Designing a nanobody against YfcL

The target is the YfcL protein from Oceanospirillales, possibly a single domain of it: MQPPAYNKRAQQLHFTLSEMEQTAPAEQLFALGYLIPQIELVAEHADIPDDADFDQVFETWLSQVFNEDDLSQEDRDEIHSVWHQARLATPR

The starting nanobody binder, numbered sequentially along its chain, is: QVQLVETGGGSVQAGDSLTLSCAASERISNFFWMGWYRQVPGKEREPVAALNIGSGITNYADSVEGRFTISRDNAKNTMYLRMSSLKPEDTAVYYCAALVRKSPTRIKSYWGQGTQVTVSS

Here is the predicted structure of the unmutated complex.
Amino acid sequence: MQPPAYNKRAQQLHFTLSEMEQTAPAEQLFALGYLIPQIELVAEHADIPDDADFDQVFETWLSQVFNEDDLSQEDRDEIHSVWHQARLATPR
Amino acid sequence: QVQLVETGGGSVQAGDSLTLSCAASERISNFFWMGWYRQVPGKEREPVAALNIGSGITNYADSVEGRFTISRDNAKNTMYLRMSSLKPEDTAVYYCAALVRKSPTRIKSYWGQGTQVTVSS
């Protein structure tokens, strides 16, 4: 059975984040540790439409988990900053 | 739910070594990430060291690289921070932190209460 179309984008972003982790400054370590497994969780979600924009789906997911996790604003800002950096480094 | 307890803090002289422990109430082999932070009163908390549990990759703040080593003992559910060549600038409250899967779709952060390290010149 073929994987959903958004899986390629998820795999590319996962690779980018993993590469960033190897050279990350200390300020990004928590954000990378947060983001990498979240990519895996979202990619496992079977009811996401095949033509969905993975980046938008992921950003919606992050907003939902931020409401449940007691993260500081500084942590949230760094997670968003690292996410946007990964998106820029992972052209469509 | 997950409890993290730091121990091993204390007062030492510049140049001494000290090892901090972070004991977890669940198996750390199942965590995604663990790390150490420190905070000086009146300043923001800053990262010190981090460990990706799955990959084994470690990272350090520039100010401690070469002097501090993060490690773990999965059998004891404990993470360590070995601090050598301590400087007065390393004086702070040290916190451990972890990222843990708590449901099929959620990852949560947990923090310890901190342990004081004081380095005298």

Every structure and binding effect described here is predicted by computation, not measured.

Problem. Each trial alters the best design so far, the incumbent, initially the starting binder. Its W33, in CDR1, lies against target L29, F30 and G33 and hydrogen-bonds to the L29 backbone. Is W33E predicted to help or hurt?

Solution. It hurts badly, and no reliable bound arrangement emerges. Glutamate probably fails to cover this nonpolar helix surface as the broad tryptophan ring does, and its charge is costly to bury. W33 stays.

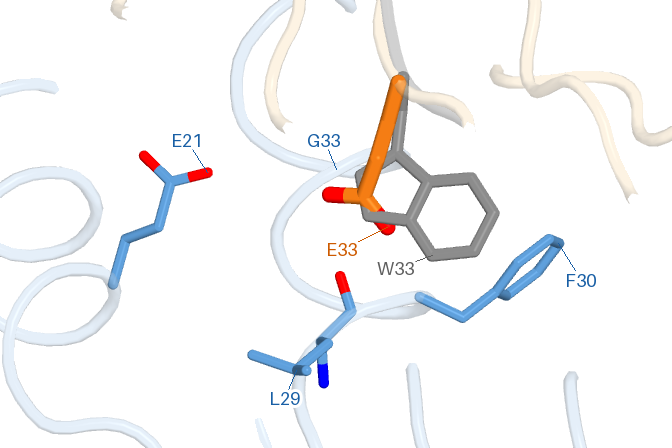
W33E, overlaid on the earlier design's pose near target E21, L29, F30 and G33, with the old side chain gray, the new one orange and target residues blue. Throughout, dashed lines are the polar contacts of just the one model drawn; the description keeps to bonds found in a majority of the models.

Problem. Binder F32, in CDR1, touches target P37, while binder L99, in CDR3, rests on target F30, G33 and Y34. Would F32H/L99K strengthen the modelled grip?

Solution. No, it weakens the grip and leaves the binder's placement uncertain. Both changes bring polar groups to nonpolar contacts, so either could be responsible. Neither is kept.

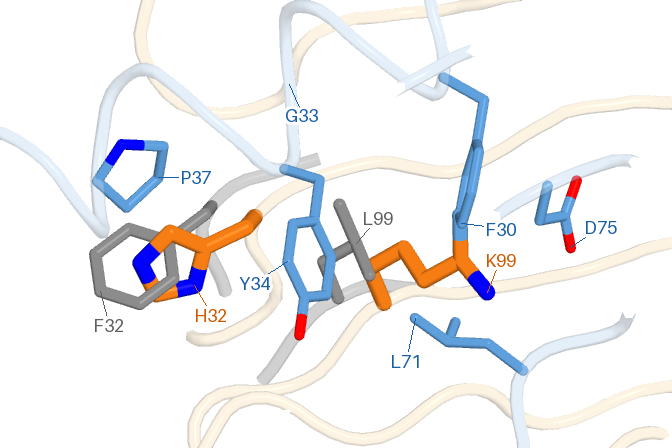
F32H/L99K, with target F30, G33, Y34 and P37.

Problem. Binder N59, in CDR2, sits against target L29. Is N59D a gain or a loss for predicted binding?

Solution. Seemingly a loss, with no dependable docking. Aspartate has nearly the shape of asparagine, so the likely trouble is its negative charge beside the target's leucine and acidic E21. N59 remains.

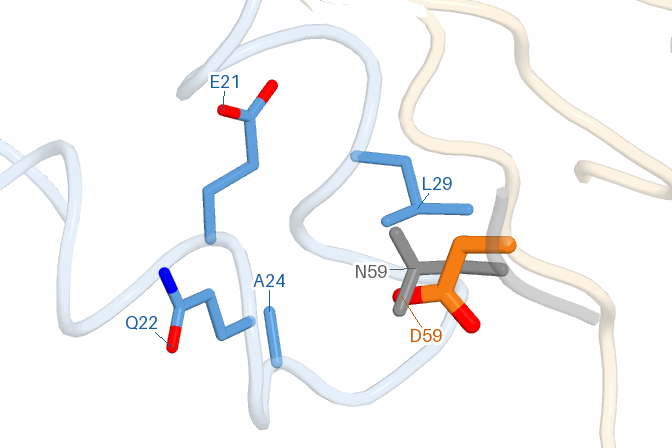
N59D, with target E21, Q22, A24 and L29.

Problem. Binder S55, in CDR2, has no lasting contact with the target, whereas binder L99 covers target F30, G33 and Y34. Should we expect S55D/L99E to help or hurt?

Solution. It hurts greatly, and the complex cannot be modelled with confidence. A carboxylate against the target's aromatic rings is a plausible cause, but S55D is not tested separately and may contribute. Both are dropped.

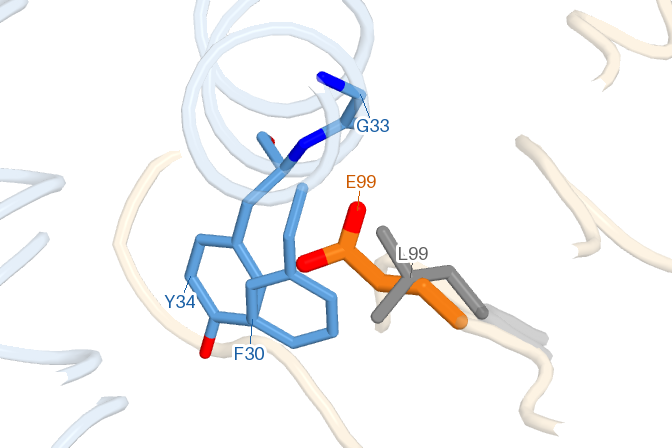
L99E, overlaid on the earlier design's pose beside target F30, G33 and Y34.

Problem. Would L99P, alone at the binder's contact with target F30, G33 and Y34, tighten the predicted hold?

Solution. No, it loosens it, and no clear binding position is found. Proline adds no charge, but it has less reach than leucine, restricts the backbone and lacks an amide hydrogen. It may disturb both the packing and the base of CDR3. The incumbent stands.

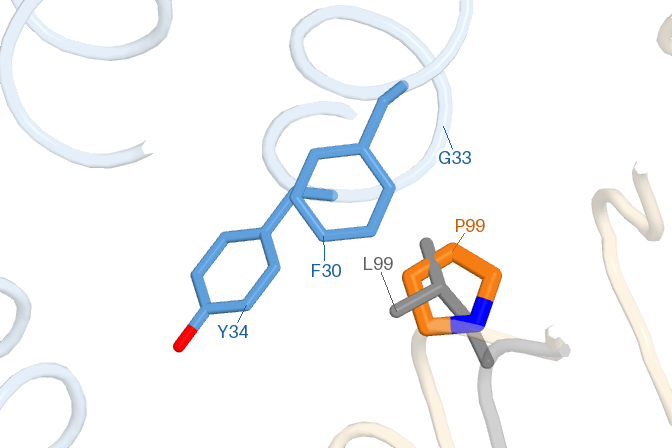
L99P, with target F30, G33 and Y34.

Problem. Binder T105, in CDR3, leans on target W61. In your view, is T105V a computed gain or loss?

Solution. Seemingly a large gain, and the variant becomes the incumbent. V105 touches target H45 and A46 as well as W61, and its backbone hydrogen-bonds to target Q38. Binder R101 gains a hydrogen bond to target H45, and binder I107 a backbone hydrogen bond to Q38. Valine keeps threonine's branched shape but replaces the hydroxyl with a methyl. That probably suits this largely nonpolar site and lets the neighboring loop settle closer.

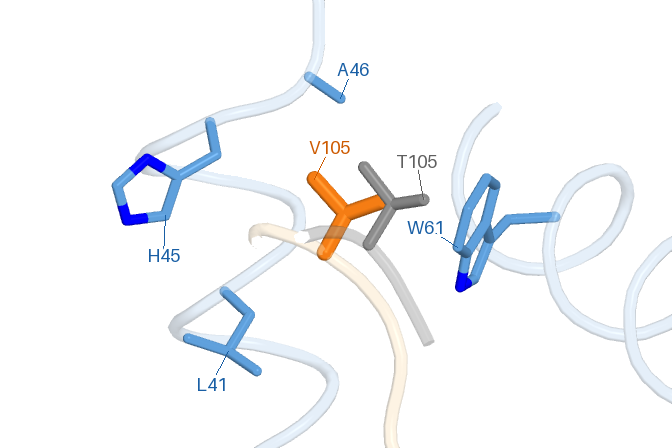
T105V, with target L41, H45, A46 and W61.

Problem. Binder K102, in CDR3, makes no persistent contact with the target. Does K102R help or hurt in the prediction?

Solution. Neither. Arginine also stays clear of the target and preserves the positive charge, so the interface presumably notices little difference. The incumbent keeps K102.

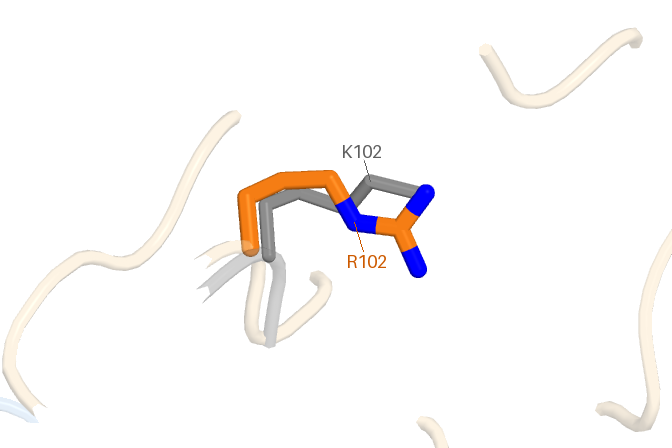
K102R, with no target residue near enough to be drawn.

Problem. Binder R101, in CDR3, lies along target L41 and hydrogen-bonds to target H45. Would R101Y be expected to strengthen binding?

Solution. No, it weakens binding sharply, leaving no trustworthy model of the complex. Arginine can lay its flexible stem on the leucine while its tip reaches the histidine. Tyrosine can also form hydrogen bonds, but its rigid ring probably cannot satisfy both neighbors. The change is discarded.

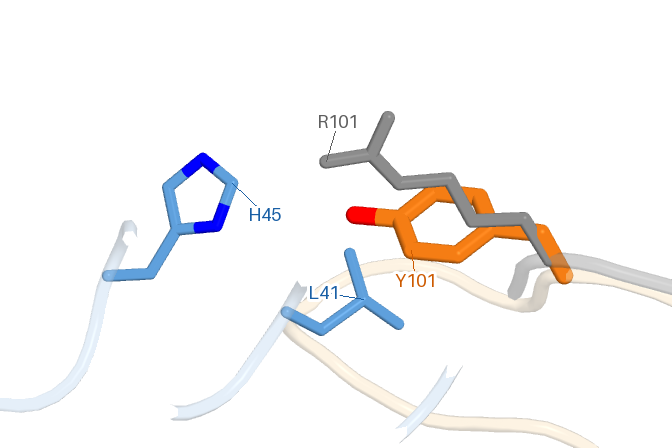
R101Y, with target L41 and H45.

Problem. R101F offers a purely nonpolar ring at the same binder contact with target L41 and H45. Is it a predicted gain or loss?

Solution. Seemingly a heavy loss, again without a settled placement. Since both rings fare badly, tyrosine's hydroxyl is unlikely to be the main problem. Arginine's reach, flexibility or charge appears to matter, and R101 stays.

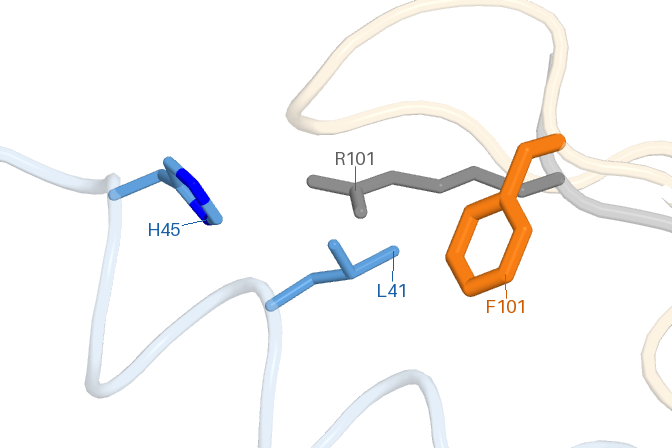
R101F, with target L41 and H45.

Problem. In the incumbent, binder F32 touches both P37 and L41 on a target helix. Does F32L help or hurt the modelled binding?

Solution. It hurts severely, and how the binder would sit is unclear. Leucine is also hydrophobic, which suggests that the site needs the size or flat face of the phenyl ring. F32 is retained.

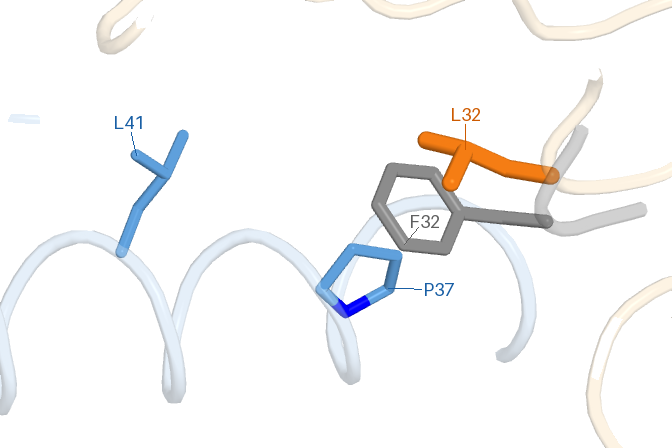
F32L, with target P37 and L41.

Problem. Binder I107, in CDR3, nestles against target P37, Q38 and L41, with a backbone hydrogen bond to Q38. Would I107F improve the computed grip?

Solution. No, the grip is much weaker, and no convincing docking results. The larger ring may crowd the helix and displace the backbone that bonds to Q38. I107 stays.

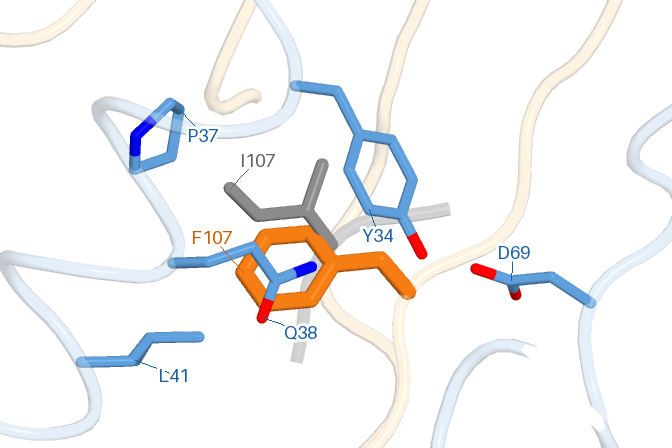
I107F, with target Y34, P37, Q38, L41 and D69.

Problem. F32N puts a small amide where the binder's ring meets target P37 and L41. Would you predict a gain or a loss?

Solution. Seemingly a large loss. N32 makes no steady contact. Binder R101 loses its hydrogen bond to target H45, and binder V105 loses its bond to target Q38 and its contact with A46, although binder R106 gains packing against target E68. Taken with F32L, this suggests that the ring both covers the helix and helps hold CDR3 in place. The incumbent is unchanged.

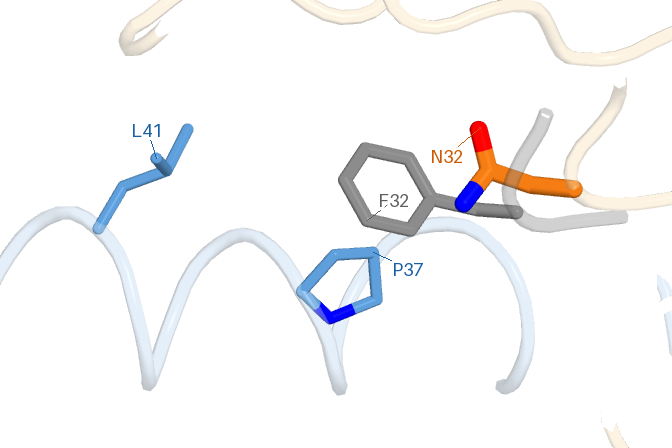
F32N, with target P37 and L41.

Problem. Binder L99 still rests on target F30, G33 and Y34, and binder K102 has no regular partner. Is L99I/K102R predicted to help or hurt?

Solution. It helps, and both changes enter the incumbent. I99 touches the same target residues, R102 remains out of contact, and binder W111, in the framework, now meets target F30. Because K102R alone made little difference, L99I is the likelier source of the gain. Isoleucine stays nonpolar, unlike lysine or glutamate, and avoids proline's backbone constraint, while its different branching may fit the patch better than leucine's.

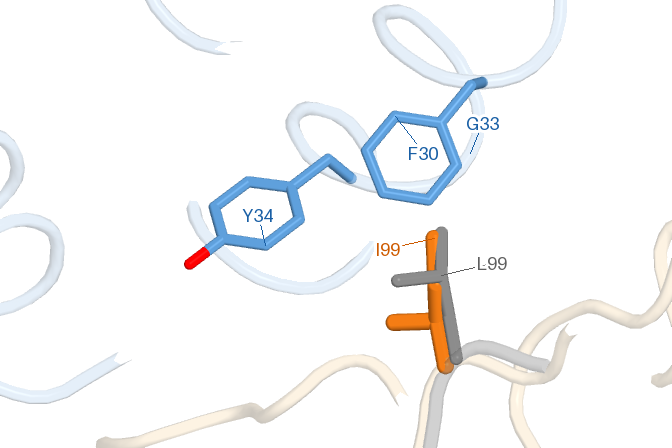
L99I, with target F30, G33 and Y34.

Problem. Binder I57, in CDR2, only grazes target E21 and Q22. Would I57L strengthen the predicted binding?

Solution. Yes, it strengthens binding and is carried forward. L57 packs against both residues, and binder R106 gains contact with target W61. Leucine branches farther from the backbone, which probably helps it reach the carbon stems of these polar side chains. The distant R106 contact has no obvious explanation.

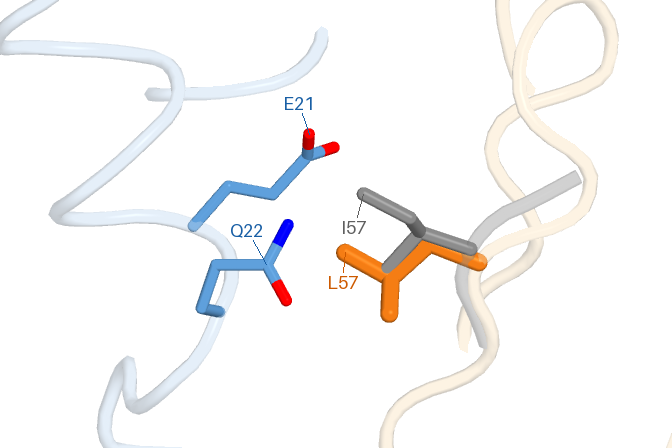
I57L, with target E21 and Q22.

Problem. In CDR3, binder K108 just brushes target D69. Binder S109 touches target F30 and hydrogen-bonds to D69, through both backbone and side-chain interactions. Is K108E/S109K a gain or a loss in the model?

Solution. Seemingly a major loss, with the binding position unresolved. E108 could repel D69, while K109, despite its complementary charge, may be too long for the serine's place. The trial cannot separate these effects, and neither change is kept.

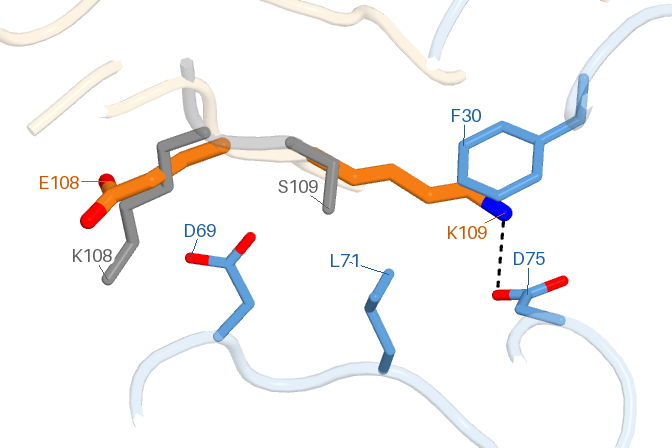
K108E/S109K, with target F30, D69, L71 and D75.

Problem. Binder W33 covers target L29, F30 and G33. Binder V105 touches target H45, A46 and W61, with a backbone hydrogen bond to Q38. Do you expect W33L/V105L to help or hurt?

Solution. It hurts greatly in the prediction. L33 reaches only target G33, whereas L105 keeps valine's contacts and adds a backbone hydrogen bond to W61. The binder's Y37 and P47 pick up target F30 and E27 respectively, but its F32 loses target L41, and its N59 loses a hydrogen bond to the target E21 backbone. The contacts point toward the missing tryptophan, though neither change is tested alone. Both are dropped.

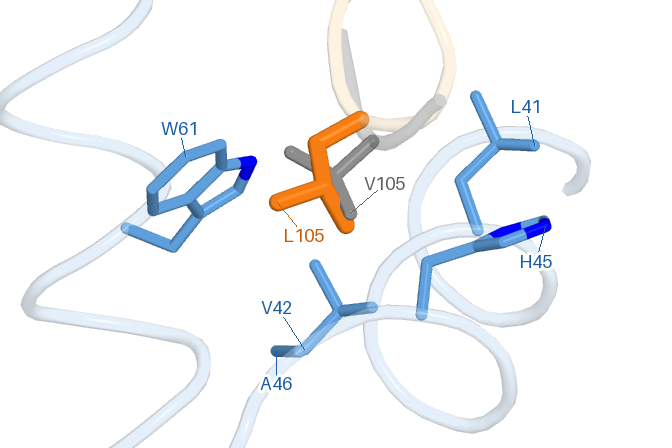
V105L, with target L41, V42, H45, A46 and W61.

Problem. Binder R106, in CDR3, lies against target W61 and V65 and forms a salt bridge with target E68. Would R106K firm up the modelled grip?

Solution. No, binding stays roughly where it was. Lysine keeps the salt bridge and the W61 contact, and packs against E68 in place of V65. Either long, positive side chain appears adequate, and the incumbent keeps R106.

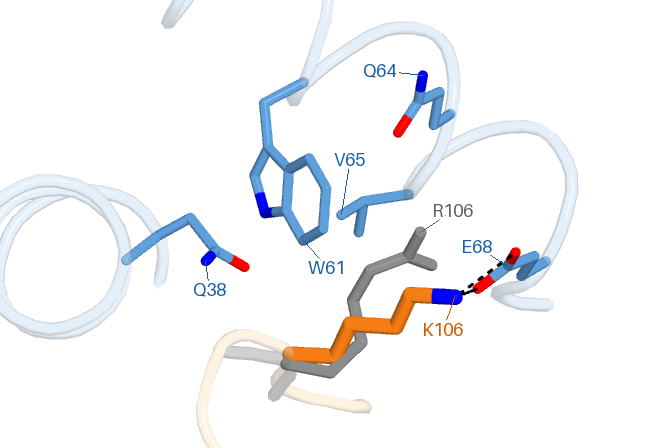
R106K, with target Q38, W61, Q64, V65 and E68.

The best design carries I57L/L99I/K102R/T105V and is predicted to bind far better than the start, with a confidently modelled interface. Its sequence is: QVQLVETGGGSVQAGDSLTLSCAASERISNFFWMGWYRQVPGKEREPVAALNIGSGLTNYADSVEGRFTISRDNAKNTMYLRMSSLKPEDTAVYYCAAIVRRSPVRIKSYWGQGTQVTVSS

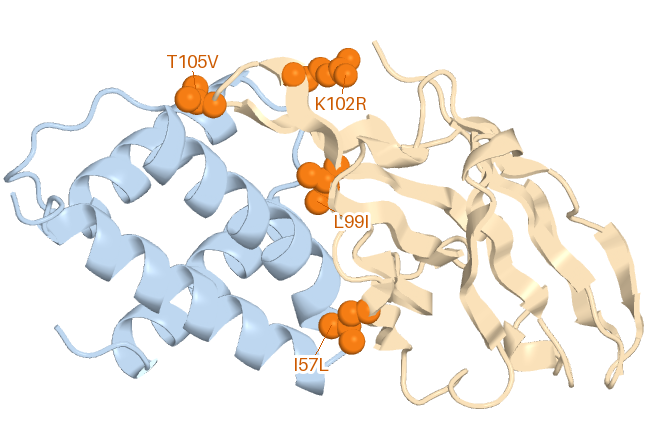
The final complex, with the target pale blue, the binder pale orange and side chains that differ from the start as orange spheres.

Against this target, the predictions favor close-fitting nonpolar side chains along the helical surface from L29 to L41. The binder does best with tryptophan at 33 over target L29, F30 and G33, phenylalanine at 32 over P37 and L41, and isoleucine at 99 and 107 near Y34. Valine at binder 105, facing target H45, A46 and W61, gives the largest predicted gain, and leucine at binder 57 adds packing on target E21 and Q22.

Around these contacts, the predictions favor binder R101 reaching target H45, arginine or lysine at binder 106 pairing with target E68, and a neutral N59 beside target L29. The best design also keeps its K108 and S109 next to target D69.

In the binder, the predictions argue against smaller replacements for the rings at 32 and 33, new rings at 101 or 107, proline at 99, and negative charge at 33 or 59. Charge at 99 is suspect too, though tested only in paired changes. The favored changes alter shape or polarity modestly, yet F32L and N59D show that even a close substitute must suit its particular site.